The target was a cupin type-2 domain-containing protein from Bacillota, or possibly one domain of it. Its binding site lay across β-strands and neighbouring loops, mixing hydrophobic side chains with polar and charged ones.

Target sequence: MSEMKHLKKEDLSLEHKEGTSDYEYYKRSFLPRGYAEQCIVNIYEIPPQKSAYPYHYHHKNEEVFYIIKGQGILKTPDGTREVSTGDLLYFPANEKGAHQLINTSLTEMLIYIDFDTYHDIDIAIYPESKKIGVWGKDINRLYKLNDYVDYYDDEI

Starting minibinder, 82 residues: SDEERAEADRNRRAIQILRLYAEEMRSLARDGASSEERRRLRNRIRSRIRDIAKFNLTPEQREYAREVLREVDEDEAETEAE

All structures and effects on binding described here were computed predictions, not measurements.

At the start, the binder's first helix ran from the target's Ser21 and Asp22, past Gln49, Ile102 and Ile73, to Thr80, Arg81 and Glu82. Its second helix and a loop made further contacts. Each mutant was built from the running best, initially this design.

## Mutant 1: positions 10, 14 and 20

With aspartate in place of Arg10, isoleucine in place of Ala14 and arginine in place of Leu20, predicted affinity fell sharply. Along the first helix, Arg10's backbone had hydrogen-bonded to target Gln49, Ala14 had grazed that residue, and Leu20 had rested against target Ile73 and Lys75. The mutant could not be placed reliably; putting a charge against hydrophobic Ile73 was one plausible cause.

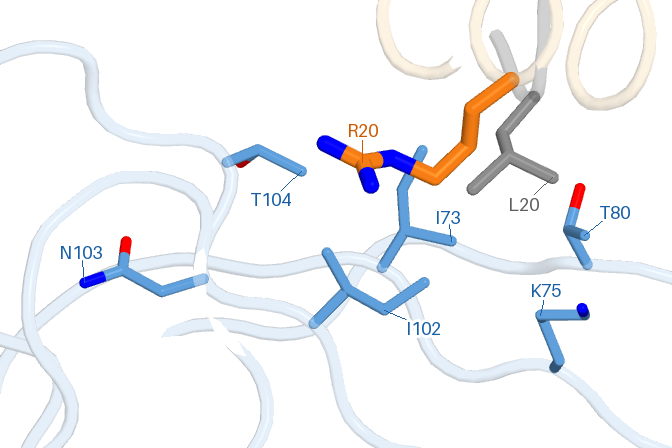
Arginine (orange) in place of Leu20 (gray), overlaid on the earlier pose, with target residues including Ile73, Lys75 and Thr80 in blue. Here and below, any dashes link polar atoms that lie close in one sampled model; the description keeps to bonds found in a majority of the models.

## Mutant 2: positions 12 and 23

Introduced into the running best, valine in place of Arg12 and isoleucine in place of Glu23 produced a large loss in predicted binding. Arg12 had formed a hydrogen bond with target Ser21 and a salt bridge with Asp22, whereas Glu23 had only brushed target Thr80. Neither replacement kept a lasting contact, and short, uncharged valine seemed the likelier culprit.

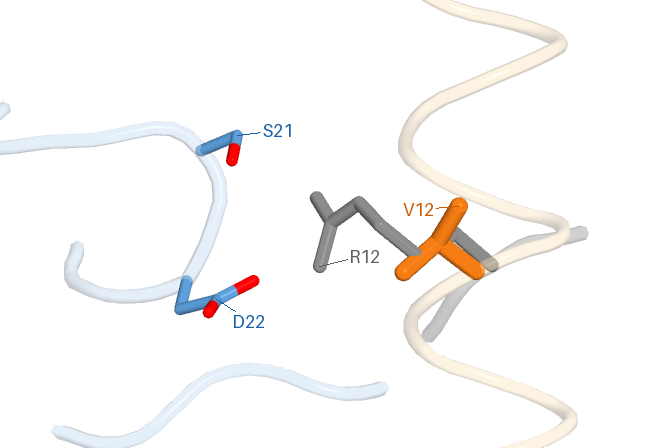
Valine in place of Arg12, with target Ser21 and Asp22.

## Mutant 3: positions 21 and 24

The binder with lysine in place of Tyr21 and tyrosine in place of Glu24 was a comparable predicted hit to the running best, and was not kept. Lys21 gave up tyrosine's contact with target Ile73 and hydrogen bond to Thr104, but gained a salt bridge to Glu82. Tyr24 lay along target Thr80, Arg81 and Glu82, losing a hydrogen bond to Glu82's backbone while removing a negative charge from beside it. Gains and losses may have cancelled.

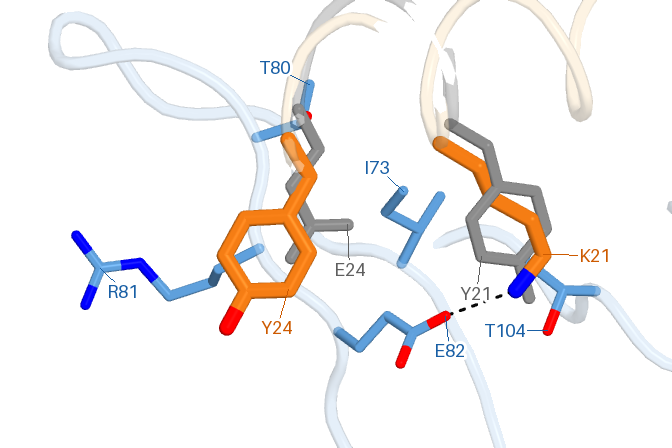
Tyrosine in place of Glu24 and lysine in place of Tyr21, with target Ile73, Thr80, Glu82 and Thr104.

## Mutant 4: positions 17 and 27

A mutant with leucine in place of Ile17 and tyrosine in place of Ser27 was set against the running best, and its computed binding was far inferior. Leu17 met target Gln49, Ile102 and Thr104, as isoleucine had, and Tyr27 added only a faint contact with target Asp78. Binder Arg13, however, lost its hydrogen bond to target Ser51. Leucine's different branching may have shifted the helix, though the contacts explained little of so large a drop.

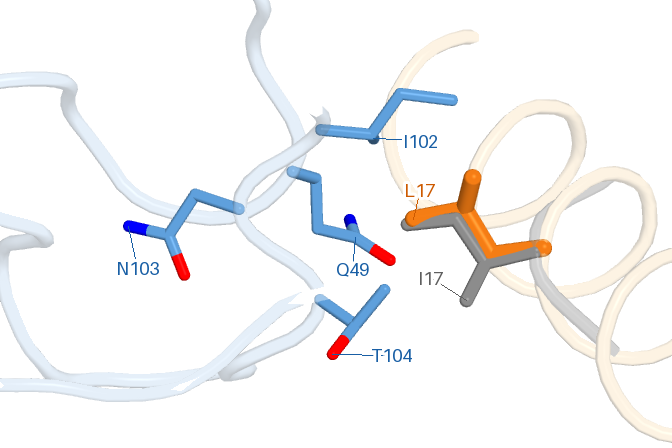
Leucine in place of Ile17, with target Gln49, Ile102 and Thr104.

## Mutant 5: positions 12, 17 and 55

Modelling placed the combination of tyrosine in place of Arg12, methionine in place of Ile17 and methionine in place of Phe55 far below the running best. The original residues had supplied a salt bridge to target Asp22, packing around Ile102 and a loop contact with Leu106, respectively. No dependable complex emerged, so the damage could not be traced to any one mutation.

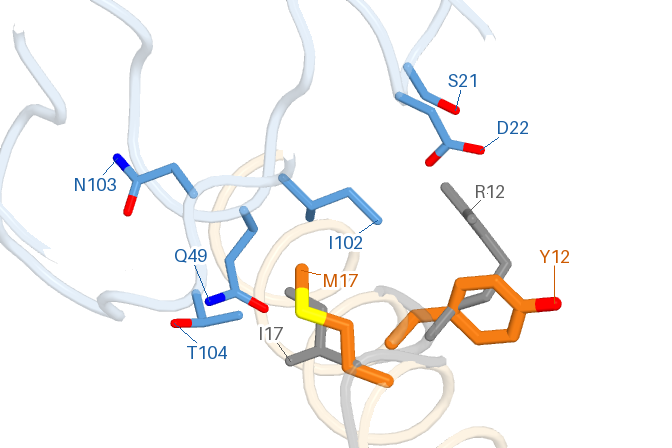
Methionine in place of Ile17 and tyrosine in place of Arg12, with target Ser21, Asp22, Gln49 and Ile102.

## Mutant 6: positions 13 and 14

Benchmarked against the running best, the mutant with lysine in place of Arg13 and glutamate in place of Ala14 ranked far lower for predicted binding. Arg13 had paired with target Asp22 and hydrogen-bonded to Ser51 and the backbone of Gln49. The mutant's placement was uncertain, but lysine, lacking arginine's broad guanidinium group, probably could not sustain that network. Glu14 may also have crowded target Gln49.

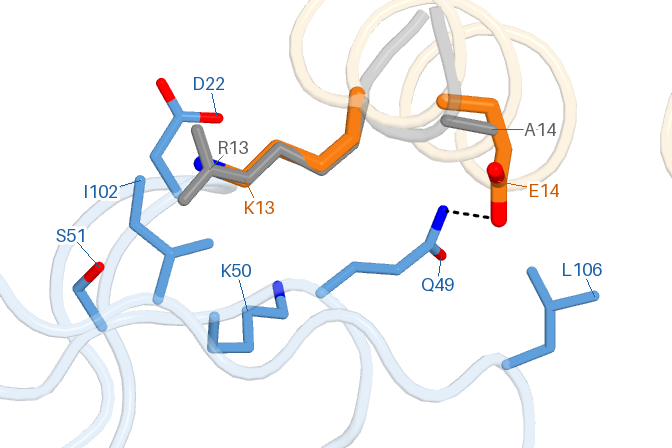
Lysine in place of Arg13 and glutamate in place of Ala14, with target Asp22, Gln49 and Ser51.

## Mutant 7: positions 9, 17 and 20

With threonine in place of Asp9, valine in place of Ile17 and isoleucine in place of Leu20, expected affinity decreased greatly. The original residues had leaned on the target at Ser21, around Ile102 and around Ile73, respectively. No convincing bound arrangement was found, suggesting that even conservative changes in size and branching could upset the fit.

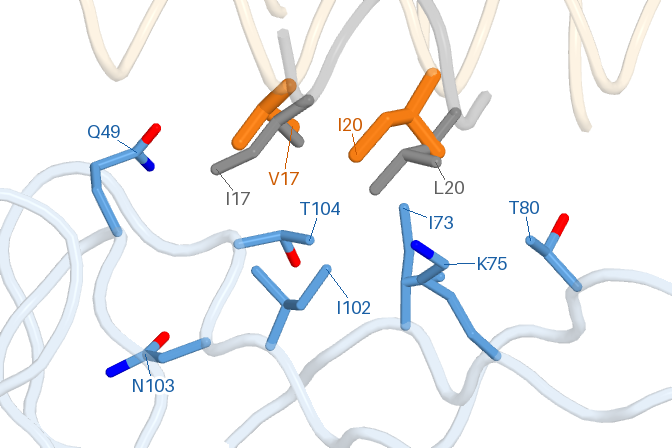
Isoleucine in place of Leu20 and valine in place of Ile17, with target Ile73, Lys75, Ile102 and Thr104.

## Mutant 8: positions 12, 20 and 21

Introducing lysine in place of Arg12, tyrosine in place of Leu20 and threonine in place of Tyr21 produced a heavy loss in modelled binding. Tyr20 kept leucine's contacts, reached target Ile102 and hydrogen-bonded to Lys75. Yet Lys12 let go of target Ser21 and Asp22, and little Thr21 retained only a glancing contact with target Ile73. These losses apparently outweighed anything Tyr20 added.

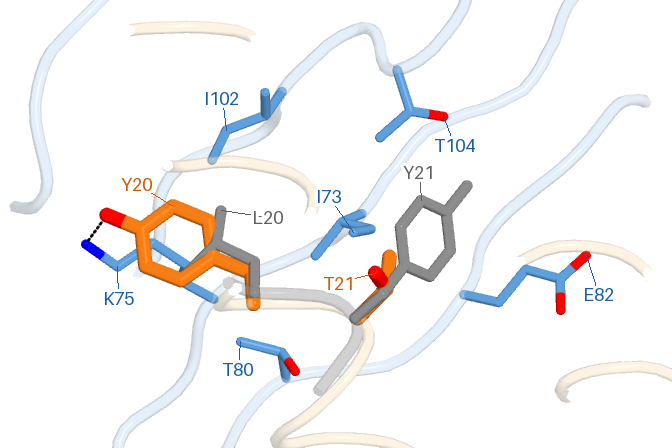
Tyrosine in place of Leu20 and threonine in place of Tyr21, with target Ile73, Lys75, Ile102 and Thr104.

## Mutant 9: positions 9 and 13

The binder with proline in place of Asp9 and histidine in place of Arg13 was a much weaker predicted hit than the running best. It found no well-defined position on the target. Histidine, shorter and mostly neutral, was unlikely to reproduce Arg13's links to target Asp22, Gln49 and Ser51, while proline may have distorted the helix beside target Ser21.

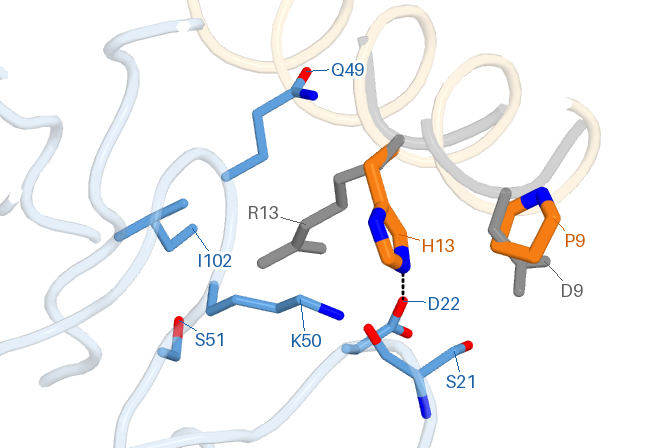
Histidine in place of Arg13 and proline in place of Asp9, with target Ser21, Asp22, Gln49 and Ser51.

## Mutant 10: positions 17, 23 and 44

Set against the running best, the mutant with lysine in place of Ile17, asparagine in place of Glu23 and histidine in place of Arg44 showed far inferior computed binding. Glu23 had been marginal, but Ile17 had covered target Ile102, and Arg44, on the second helix, had formed a salt bridge with target Glu82. The new complex was too uncertain to interpret, though burying a charge and removing that bridge were both plausible costs.

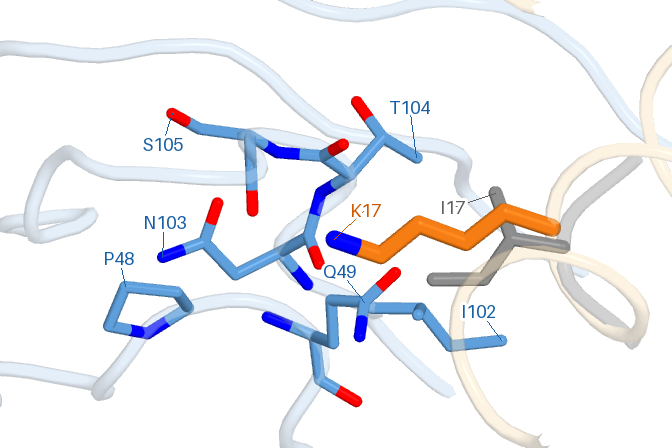
Lysine in place of Ile17, overlaid on the earlier pose, with target Gln49, Ile102 and Thr104.

## Mutant 11: positions 14, 22 and 48

Prediction put the mutant with serine in place of Ala14, leucine in place of Ala22 and tyrosine in place of Arg48 above the running best. Arg48, on the second helix, had hydrogen-bonded to target Gln49 and the backbone of Thr104; tyrosine instead settled against hydrophobic Leu106. Ser14 now offered target Gln49 a hydrogen bond, perhaps compensating, while position 22 stayed off the interface. None could be credited alone, and all three were carried forward.

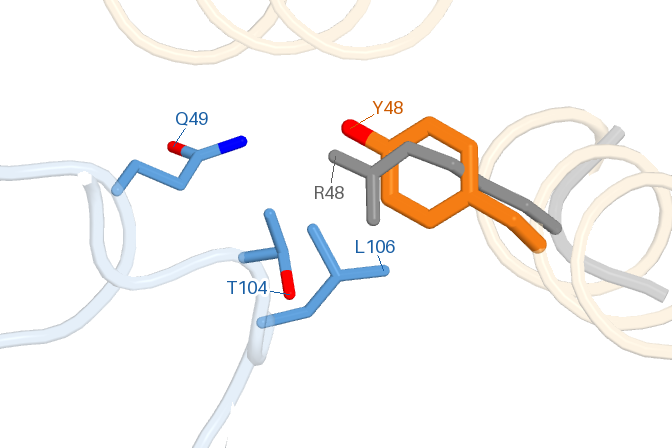
Tyrosine in place of Arg48, with target Gln49, Thr104 and Leu106.

## Mutant 12: positions 12, 24 and 52

Against the new running best, the mutant with leucine in place of Arg12, glutamine in place of Glu24 and leucine in place of Ile52 ranked far lower for predicted binding. Leu12 abandoned target Ser21 and Asp22, Gln24 kept only its packing against target Thr80, and Leu52 scarcely reached target Leu106, which isoleucine had covered. Binder Arg13 also parted from Asp22, so the release of that target loop probably contributed.

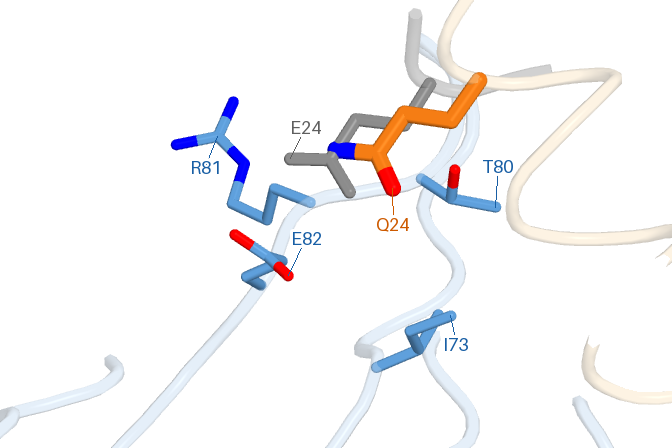
Glutamine in place of Glu24, with target Thr80, Arg81 and Glu82.

## Mutant 13: positions 24 and 44

With glutamine in place of Glu24 and tyrosine in place of Arg44, predicted affinity decreased. Gln24 touched target Glu82 but lost glutamate's hydrogen bonds and its packing against Thr80 and Arg81. Tyr44 exchanged the salt bridge to target Glu82 for a hydrogen bond to Gln71, and binder Ile17 and Leu20 shed contacts too. Any relief of charge repulsion seemed insufficient to offset this.

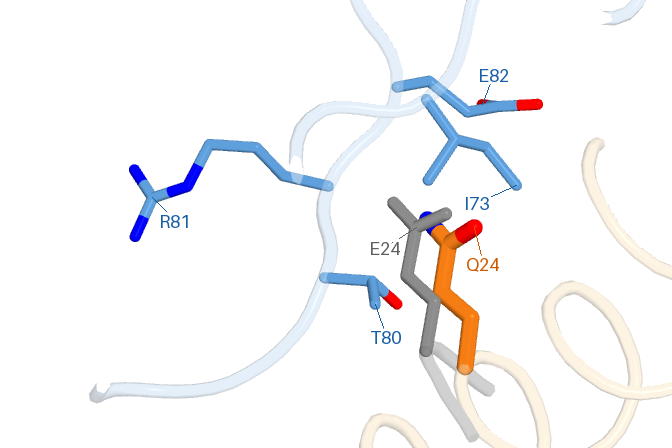
Glutamine in place of Glu24, with target Ile73, Thr80, Arg81 and Glu82.

## Mutant 14: positions 16 and 21

Introduced together, asparagine in place of Gln16 and glutamine in place of Tyr21 produced no net change in computed binding, and were not retained. Asn16 lost a slight contact with target Asp22, while Gln21 held target Ile73 but not Glu82 or Thr104. New contacts may have compensated: binder Arg13 gained a hydrogen bond to target Gln49, and binder Asp51 pressed against target Leu106.

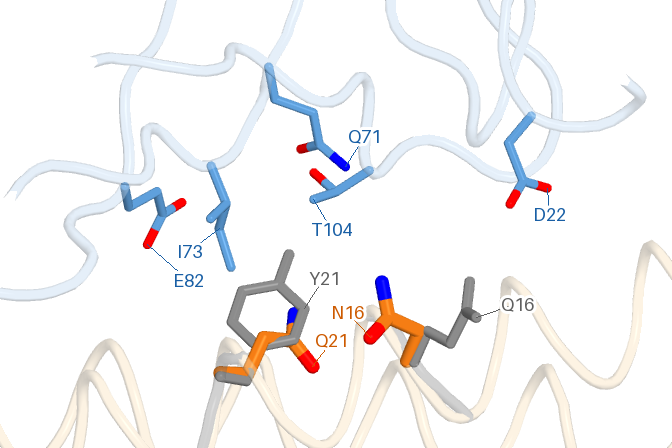
Glutamine in place of Tyr21 and asparagine in place of Gln16, with target Asp22, Ile73, Glu82 and Thr104.

## Mutant 15: positions 14 and 51

The binder with glutamine in place of Ser14 and isoleucine in place of Asp51 was a far weaker modelled hit than the running best. Ile51 made fuller contact with target Leu106, but Gln14 lost serine's hydrogen bond to target Gln49, which bonded to binder Tyr48 instead. Binder Arg13, Leu20 and Tyr21 all lost interactions, as though the longer glutamine had nudged the first helix out of position.

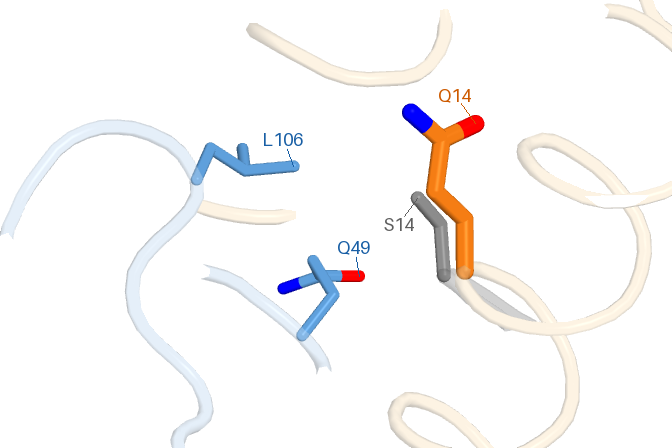
Glutamine in place of Ser14, with target Gln49 and Leu106.

## Mutant 16: positions 24 and 51

The mutant with tyrosine in place of Glu24 and glycine in place of Asp51 was set against the running best, and its predicted binding was superior. Tyr24 spread across target Thr80, Arg81 and Glu82 without glutamate's repelling charge; Gly51, like aspartate, only skimmed target Leu106. Binder Asp9 gained a hydrogen bond to target Ser21, although Arg13 lost its salt bridge to target Asp22 and Tyr21 its contact with target Glu82.

Both mutations were carried forward. Tyr24 had brought no net gain alongside Lys21 in mutant 3, so any benefit appeared to depend on the accompanying residues.

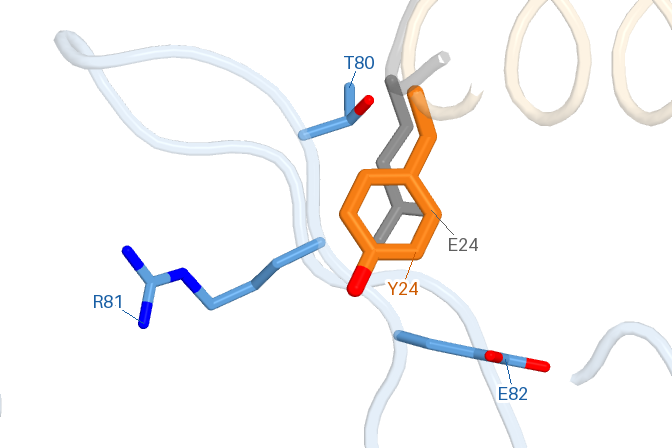
Tyrosine in place of Glu24, with target Thr80, Arg81 and Glu82.

## Mutant 17: positions 16 and 37

Modelling placed the mutant with glutamate in place of Gln16 and lysine in place of Glu37 above the running best, and both mutations were kept. Position 16 shifted from grazing target Asp22 to grazing Lys75, whose positive charge may have attracted glutamate. Position 37, on the second helix, remained clear of the target. Binder Arg13 recovered its salt bridge to target Asp22, and Tyr21 its contact with target Glu82, though the mutated residues' own contacts did not explain why.

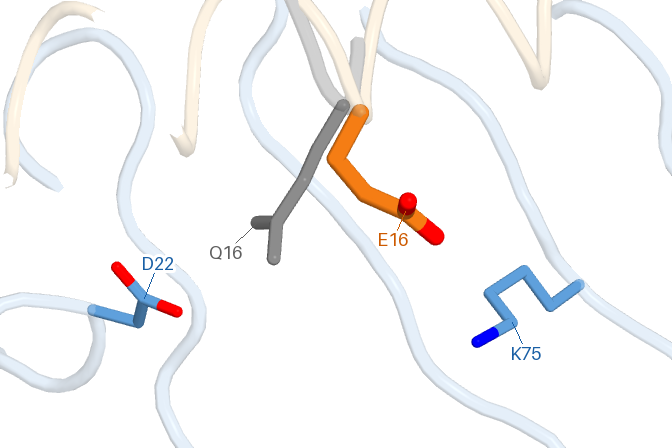
Glutamate in place of Gln16, with target Asp22 and Lys75.

## What the predictions favored

Mutant 17 was the overall best, with a confidently modelled interface and predicted binding far above the starting design's. It had accumulated Ser14, Glu16, Leu22, Tyr24, Lys37, Tyr48 and Gly51.

Final sequence: SDEERAEADRNRRSIEILRLYLEYMRSLARDGASSEKRRRLRNRIRSYIRGIAKFNLTPEQREYAREVLREVDEDEAETEAE

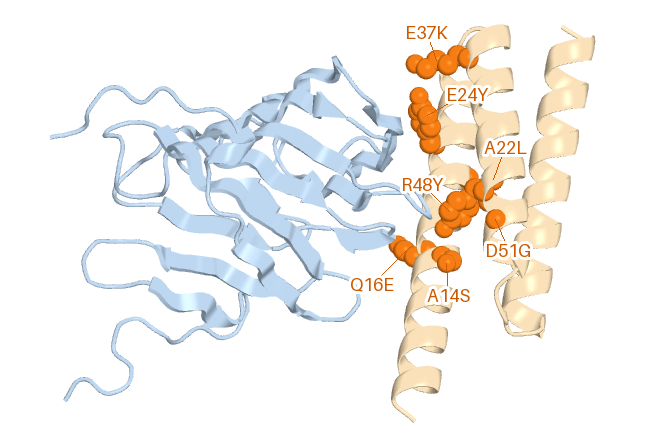
The final complex, with the target pale blue, the binder pale orange and side chains that differ from the start as orange spheres.

Because mutations always came in groups, preferences at single positions remained inferences. On the binder's first helix, the predictions favored arginines at 12 and 13 to engage target Ser21, Asp22, Gln49 and Ser51, followed by Ile17 and Leu20 over target Ile102 and Ile73. Every mutant that altered one of these binder residues fared far worse, even with similar side chains.

Around that core, the predictions favored a small hydrogen-bonding residue at 14 for target Gln49, tyrosine at 24 along target Thr80 to Glu82, and arginine at 44 opposite target Glu82. Tyr48 and Ile52 gave target Leu106 hydrophobic cover. Position 21 was more forgiving, with lysine and glutamine each appearing in a mutant that held level. The changes to avoid were replacing the arginines at 12 and 13, reshaping or charging the hydrophobic residues at 17 and 20, adding bulk at 14, and giving up the salt bridge at 44.